Mutating an antibody against a Cellulomonas STAS domain protein

The antibody Fv covers a mostly helical surface of a STAS domain-containing protein from Cellulomonas. Its light chain lies against alanines, arginines and a histidine, while its heavy chain covers a largely hydrophobic stretch with an aspartate at the edge. All structures and changes in binding described here are computed, and none is measured.

Target: MDGVAQVWGPEDRVGTVRVLATAEAVEITLTGEVDAELGEELDAAARVVHEYGLPVRMDATDVTFMDSTGVRLIARCYANGPVTVTASPTVRFLLEILAMDDVLAAPQ

Starting antibody: VH: QVQLVQSGAELKKPGASVKLSCKASGYTFERHIISWVKQATGQGLEWIGEILSGLNFIYYNEKFKGRATLTADKSTSTAYMELRSLRSEDSAVYFCARTGKMFVFGIWGTGTTVTVSS VL: DIQMTQSPSSLSASVGDRVTITCKASDHIYNLLAWYQQKPGQAPRLLISGASTLETGVPSRFSGSGTGKDYTLTISSLQPEDFATYYCQQIDSPPFTFGGGTKVEIK

Computed backbone of the complex, before any changes:
Amino acid sequence: MDGVAQVWGPEDRVGTVRVLATAEAVEITLTGEVDAELGEELDAAARVVHEYGLPVRMDATDVTFMDSTGVRLIARCYANGPVTVTASPTVRFLLEILAMDDVLAAPQ
Amino acid sequence: QVQLVQSGAELKKPGASVKLSCKASGYTFERHIISWVKQATGQGLEWIGEILSGLNFIYYNEKFKGRATLTADKSTSTAYMELRSLRSEDSAVYFCARTGKMFVFGIWGTGTTVTVSS
Amino acid sequence: DIQMTQSPSSLSASVGDRVTITCKASDHIYNLLAWYQQKPGQAPRLLISGASTLETGVPSRFSGSGTGKDYTLTISSLQPEDFATYYCQQIDSPPFTFGGGTKVEIK
Repeated sequence: MDGVAQVWGPEDRVGTVRVLATAEAVEITLTGEVDAELGEELDAAARVVHEYGLPVRMDATDVTFMDSTGVRLIARCYANGPVTVTASPTVRFLLEILAMDDVLAAPQ
Repeated sequence: QVQLVQSGAELKKPGASVKLSCKASGYTFERHIISWVKQATGQGLEWIGEILSGLNFIYYNEKFKGRATLTADKSTSTAYMELRSLRSEDSAVYFCARTGKMFVFGIWGTGTTVTVSS
Repeated sequence: DIQMTQSPSSLSASVGDRVTITCKASDHIYNLLAWYQQKPGQAPRLLISGASTLETGVPSRFSGSGTGKDYTLTISSLQPEDFATYYCQQIDSPPFTFGGGTKVEIK
């Protein structure tokens, strides 16, 4: 079940979303600034997660900023099944403040 | 033990303001969102807004924006909701609730009854 | 705003009955749905988070199911303490709207 659903943000330096559905997981990679400007891409990622119903592995190690729209993606994933987030310091701090830190992977 | 203790009942005239309190204990106050919910007598539940004092984050239901003000005092672990320009339809029980994972309202205060009558 | 349509608005049931309550969202809420129980004079009590996750201390006769826009709370064998009003709430998008409630009454 190698899905090829890929979702990209603009090619500038603001932020990006990449989604890959594999046989075992939906893998989401976030970079840069994750906010409302990525709204459509984040919604598309959530649809892929919902459609496939697989565990989510999220790589957010290169995220420099995240607001509620990014947190909403994480919440949507968590409501669909297991999710593990590898977080930048910024994302880690946000998840800890929101009491969502049980999704965090061990530091790399 | 996590608790939310709300202030006592209020009787107000139309046009007045009311400021309700919600004192938290048993957890790190500034690390959790507090939401406010209205329940008019015999009616359903209506979300007013939320506050996360650790990030100075406040978000209102548009229906209440401009009349409701959410504040918090971290030193006393107390959240406040002020409602201005009261009308008879503001008569209700007002709850505070702590949100947790998935933003569900896992811990509720016992409610404060506000009665607006002339 | 996401509208939450809850049905039925009330029902009468006997101890031991299977009870089913539904909520329909006007838009996809990605399983970000909670179910609450409220007894007269009390605050609501959280029963189910994430559409189907039973909260600690909630009896196993309660279950939640559904996805997308359509969600269901089931009480498999109604007990005397279950006579109450039940509410769903979507927590995907502010304002975090509630269903209109379902009053479960003793027959």

Numbering is sequential along each chain. Residues marked heavy or light belong to the antibody.

Round 1 pairs heavy I33T in CDR-H1 with light L32Y in CDR-L1, and predicted binding is reduced. Light Leu32 originally rests on target Ala75, Arg76 and Ala79, and heavy Ile33 on target Leu98. The antibody now sits differently, with the tyrosine against target Arg47 and His50 and the threonine only grazing target Ala79. Either mutation could cause the shift, and the starting design stays.

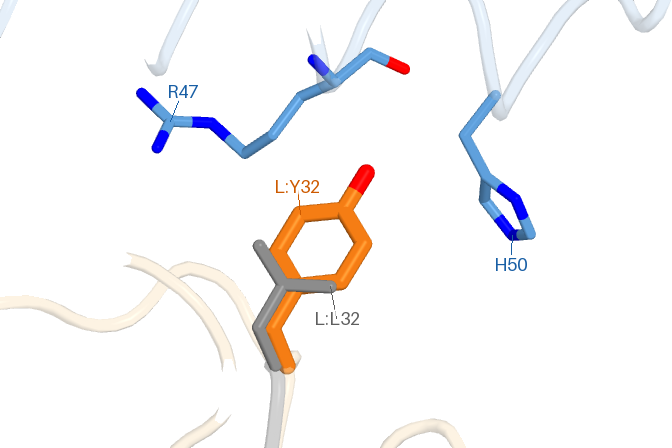
Light L32Y near target Arg47 and His50, with the old binder laid onto the new pose and the old side chain in gray, the new in orange and target residues in blue. Only one of the repeated predictions is pictured each time, with dashes for its possible hydrogen bonds; the text goes by what most predictions agree on, which may be fewer bonds.

Round 2 tries heavy K101R in CDR-H3, which leaves predicted binding about the same. Arginine, like lysine, lies against target Tyr78 and forms a salt bridge with target Asp102, though it fits less closely against the aspartate. Either long, positive side chain seems to serve, and lysine is retained.

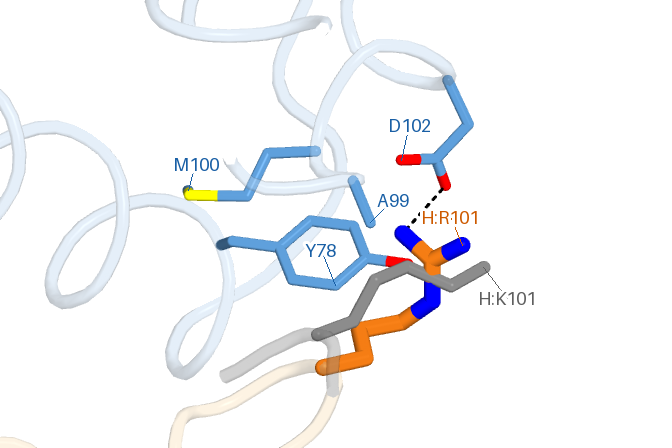
Heavy K101R with target Tyr78, Ala99, Met100 and Asp102.

With heavy L55N in CDR-H2 and light S93T and P94D in CDR-L3, round 3 shows no clear change in computed binding. Heavy position 55 loses its contact with target Ile97, while heavy Lys101 gains one with target Ala99. Light position 93 still only brushes the target's arginines, and light position 94 loses its faint touch on Arg72. These contacts may be peripheral, or the changes may cancel. None is kept.

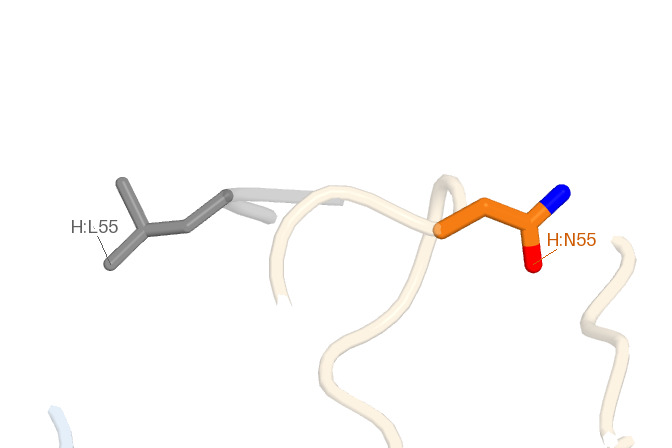
Heavy L55N, with the old binder laid onto the new pose and no target residue near enough to draw.

In round 4, light Y30K in CDR-L1 and light G50Q in CDR-L2 are predicted to impair binding. The pose changes: light Tyr30 had leaned on target Ala46 and Arg76, but the lysine only skims target Arg47. The glutamine loses glycine's slight contact with target Ala79. A positive charge among arginines is plausibly unwelcome, though the mutations cannot be judged separately.

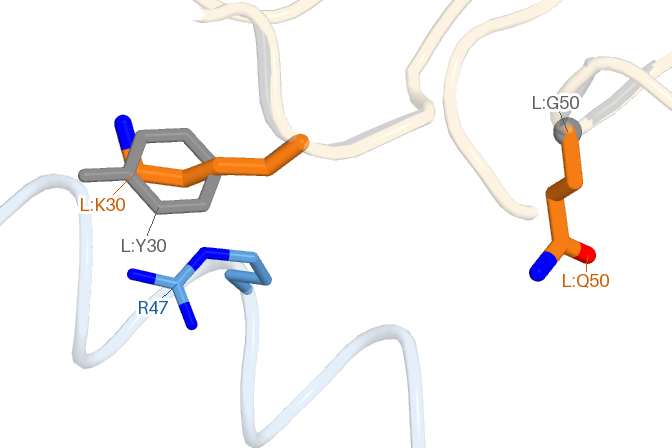
Light Y30K and G50Q with target Arg47, the old binder laid onto the new pose.

Round 5 makes light Y30I alone, and computed binding drops sharply. No reliable pose emerges, so there are no new contacts to read. A short, branched side chain probably cannot replace the broad tyrosine ring against target Ala46 and Arg76.

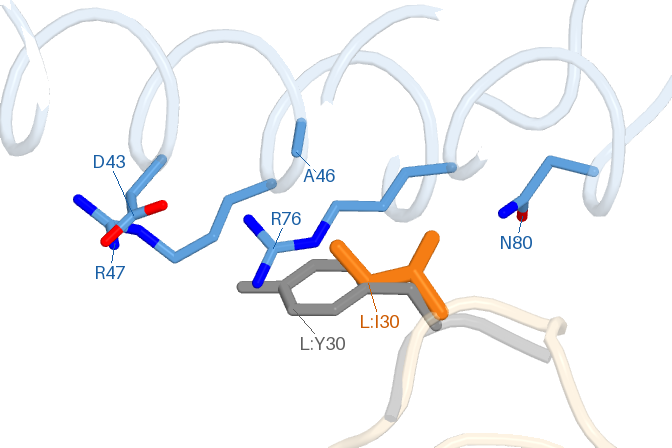
Light Y30I laid onto the earlier design's pose, with target Asp43, Ala46, Arg47, Arg76 and Asn80.

Light I91T in CDR-L3, the mutation of round 6, is predicted to improve binding. Neither isoleucine nor the smaller, polar threonine touches the target consistently, so contacts do not explain the gain. An indirect effect on the loop is possible. This becomes the best design so far.

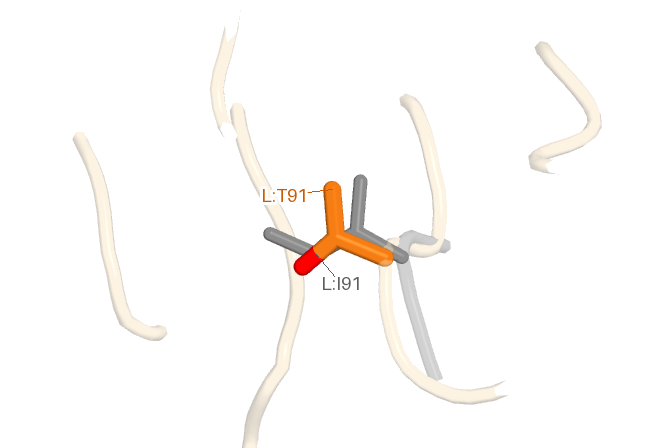
Light I91T, with no target residue near enough to draw.

Round 7 adds heavy M102L and V104T in CDR-H3 and light S93D, and computed binding goes up. Heavy Met102 lay on target Tyr78 and Ala79, whereas leucine settles on Ala75 and Tyr78. Light Asp93 turns serine's glancing contact into a salt bridge with target Arg72. Heavy position 104 has no lasting contact either way. Both hydrophobic fit and charge pairing could contribute, and all three mutations are carried forward.

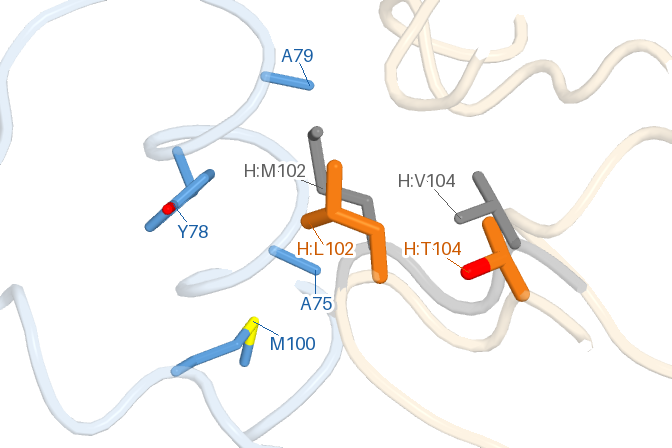
Heavy M102L and V104T with target Ala75, Tyr78, Ala79 and Met100.

Heavy I33F and L102R follow in round 8, and the variant is predicted to bind far more weakly. The antibody repositions. Heavy position 33, previously just touching target Leu98, now covers Ala75, Arg76 and Ala79. Heavy Arg102 leaves the leucine's site for target His50, to which its backbone hydrogen bonds. Extra bulk, or a charge on a hydrophobic patch, may disrupt the earlier fit.

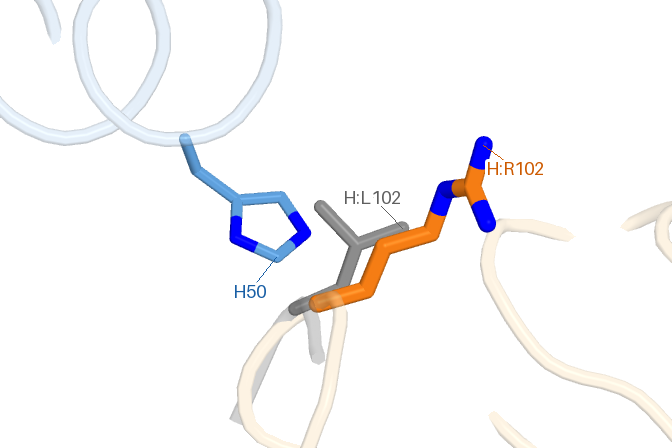
Heavy L102R with target His50, the old binder laid onto the new pose.

Round 9 combines heavy L52I in CDR-H2 with light Y30F and, in CDR-L3, light D92E, and it underperforms badly in silico. Heavy position 52 loses its contact with target Ile97. Light Phe30 keeps the tyrosine's partners and adds target Arg47, light Glu92 preserves the salt bridge with target Arg76, and light Pro94 moves against target Arg72. The lost hydrophobic contact is a candidate cause, as are the missing hydroxyl and the longer acid.

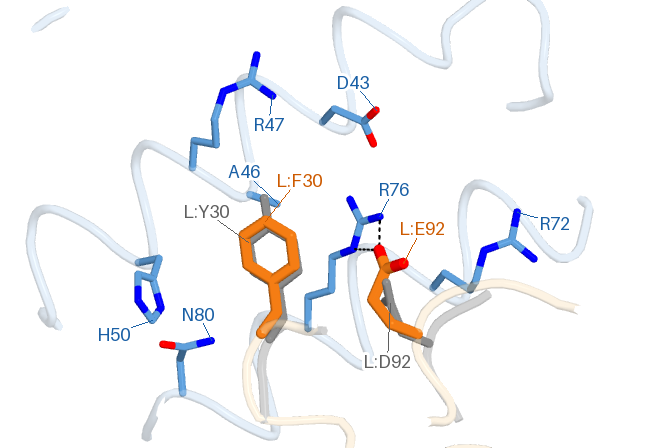
Light Y30F and D92E with target Asp43, Ala46, Arg47, His50, Arg72, Arg76 and Asn80.

In round 10, heavy K101F and F103M, both in CDR-H3, greatly reduce predicted binding, and the complex cannot be placed with confidence. Heavy Lys101 had hydrogen bonded to target Tyr78 and paired with Asp102, while heavy Phe103 sat on target Val71 and Leu98. Removing a charge and an anchoring ring together may leave the loop with little hold.

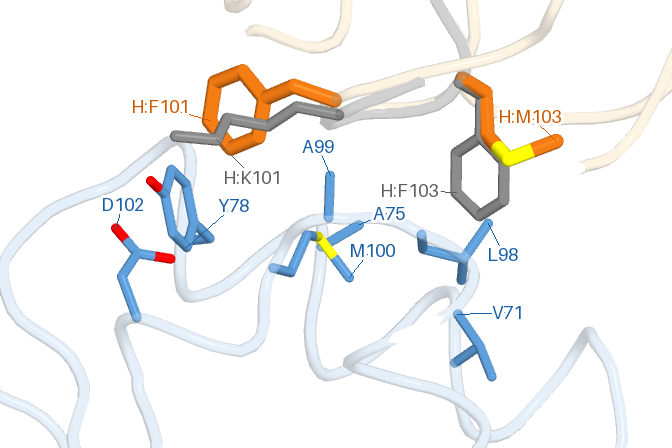
Heavy K101F and F103M laid onto the earlier design's pose, with target Val71, Ala75, Tyr78, Leu98, Ala99, Met100 and Asp102.

Round 11 tries heavy K101F with light Y30W and D93E, and computed binding goes down. Heavy Phe101 still meets target Tyr78 and makes a backbone hydrogen bond with Leu98, but loses the Tyr78 hydrogen bond and the Asp102 salt bridge. Light Glu93 gives up the bridge to target Arg72. Light Trp30 extends onto target Arg47 and His50, yet this wider coverage apparently does not compensate.

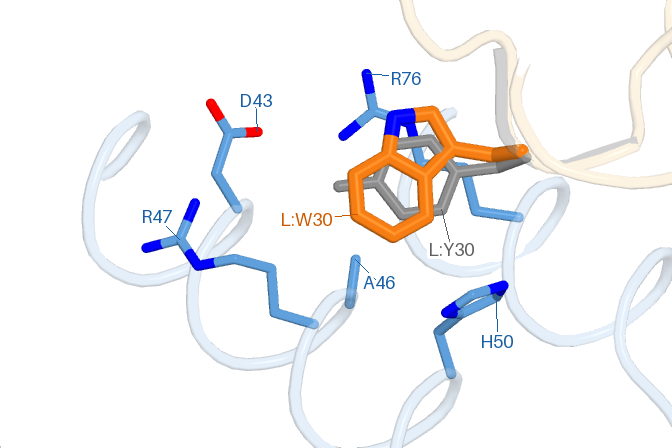
Light Y30W with target Asp43, Ala46, Arg47, His50 and Arg76.

For heavy R31V in CDR-H1 with light Y30F and D92N, in round 12, predicted binding is much reduced. Heavy position 31 trades a salt bridge with target Glu96 for contact with Phe93, and light Asn92 offers target Arg76 only a hydrogen bond. Light Phe30 spreads to target Arg47 and His50, heavy Phe103 gains target Ala75, and heavy Leu52 slips off target Ile97. The lost charge pairs are plausible causes, though neither is tested alone.

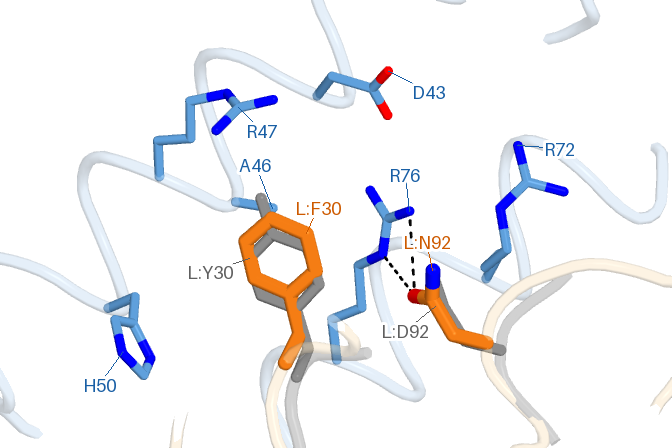
Light Y30F and D92N with target Asp43, Ala46, Arg47, His50, Arg72 and Arg76.

Round 13 lengthens neighboring acids with light D92E and D93E, and computed binding falls steeply. Light Glu92 still pairs with target Arg76, but light Glu93 hardly reaches target Arg72. Farther away, heavy Lys101 loses its bridge to target Asp102 and light His28 leaves target His50. Charge is unchanged, which suggests that side-chain length matters here.

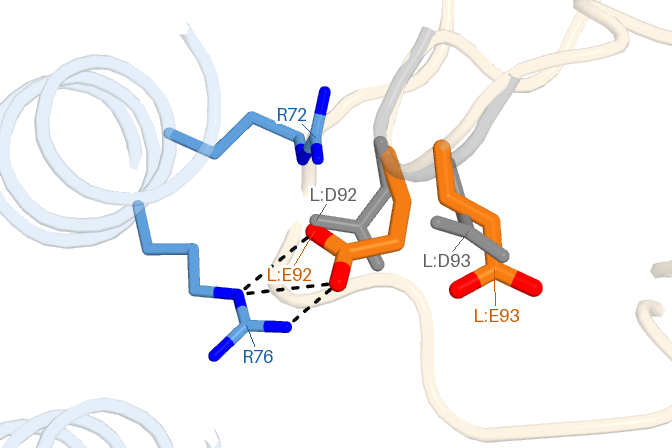
Light D92E and D93E with target Arg72 and Arg76.

Round 14 introduces heavy G54A and F57R in CDR-H2, and the variant outperforms the best design so far in silico. Neither original residue holds a steady contact. The alanine now brushes target Phe93, while the arginine lies along target Phe65 and hydrogen bonds to the backbone of Met66. Reaching this target loop probably helps, although the alanine may share the credit. Both are kept.

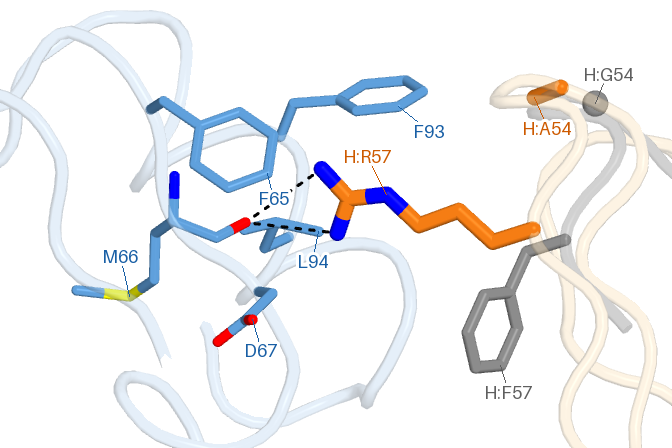
Heavy F57R and G54A with target Phe65, Met66, Asp67, Phe93 and Leu94.

In round 15, heavy R57Q and light T53S in CDR-L2 are predicted to weaken binding. The shorter, neutral glutamine loses the arginine's contacts with target Phe65 and Met66, while light position 53 has no steady contact before or after. This points to the arginine as the more important loss, and neither mutation is kept.

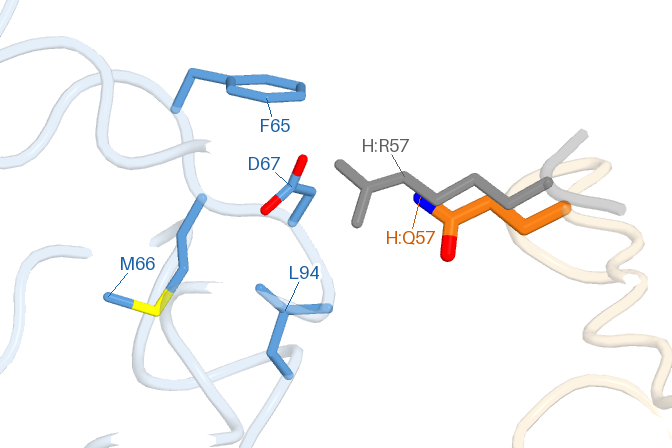
Heavy R57Q with target Phe65, Met66, Asp67 and Leu94.

The best design overall comes from round 14 and carries heavy G54A, F57R, M102L and V104T with light I91T and S93D. It has a confidently modelled interface and is predicted to bind far more tightly than the start.

Final antibody: VH: QVQLVQSGAELKKPGASVKLSCKASGYTFERHIISWVKQATGQGLEWIGEILSALNRIYYNEKFKGRATLTADKSTSTAYMELRSLRSEDSAVYFCARTGKLFTFGIWGTGTTVTVSS VL: DIQMTQSPSSLSASVGDRVTITCKASDHIYNLLAWYQQKPGQAPRLLISGASTLETGVPSRFSGSGTGKDYTLTISSLQPEDFATYYCQQTDDPPFTFGGGTKVEIK

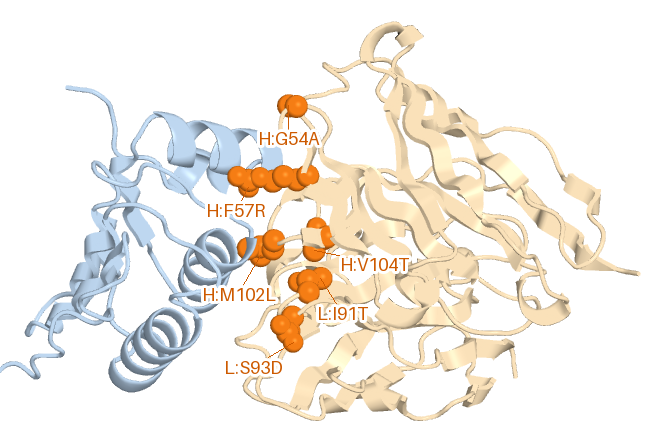
The final complex, with the target in pale blue, the binder in pale orange and side chains that differ from the start as orange spheres.

The predictions favor a hydrophobic center ringed by matched charges. Heavy Leu102 and Phe103 cover target Val71, Ala75, Tyr78, Leu98 and Met100, heavy Ile33 and Leu52 meet target Ile97, and light Leu32 rests on target Ala75, Arg76 and Ala79. Around them, the modelled interface calls for lysine or arginine at heavy 101 for target Asp102, arginine at heavy 31 for target Glu96, and arginine at heavy 57 for the target's Phe65 and Met66. Short aspartates are favored at light 92 and 93 beside the target's arginines, although the bridge from light Asp93 is not evident in the final model. Light 30 does best as tyrosine, and light 91 does better as threonine for reasons the contacts leave open.

The clearest mutation to avoid is light Y30I. With less certainty, because they are tested only in combination, the predictions also disfavor other rings at light 30, longer acids in CDR-L3, removal of paired charges, a charge at heavy 102 and extra bulk at heavy 33 or light 32.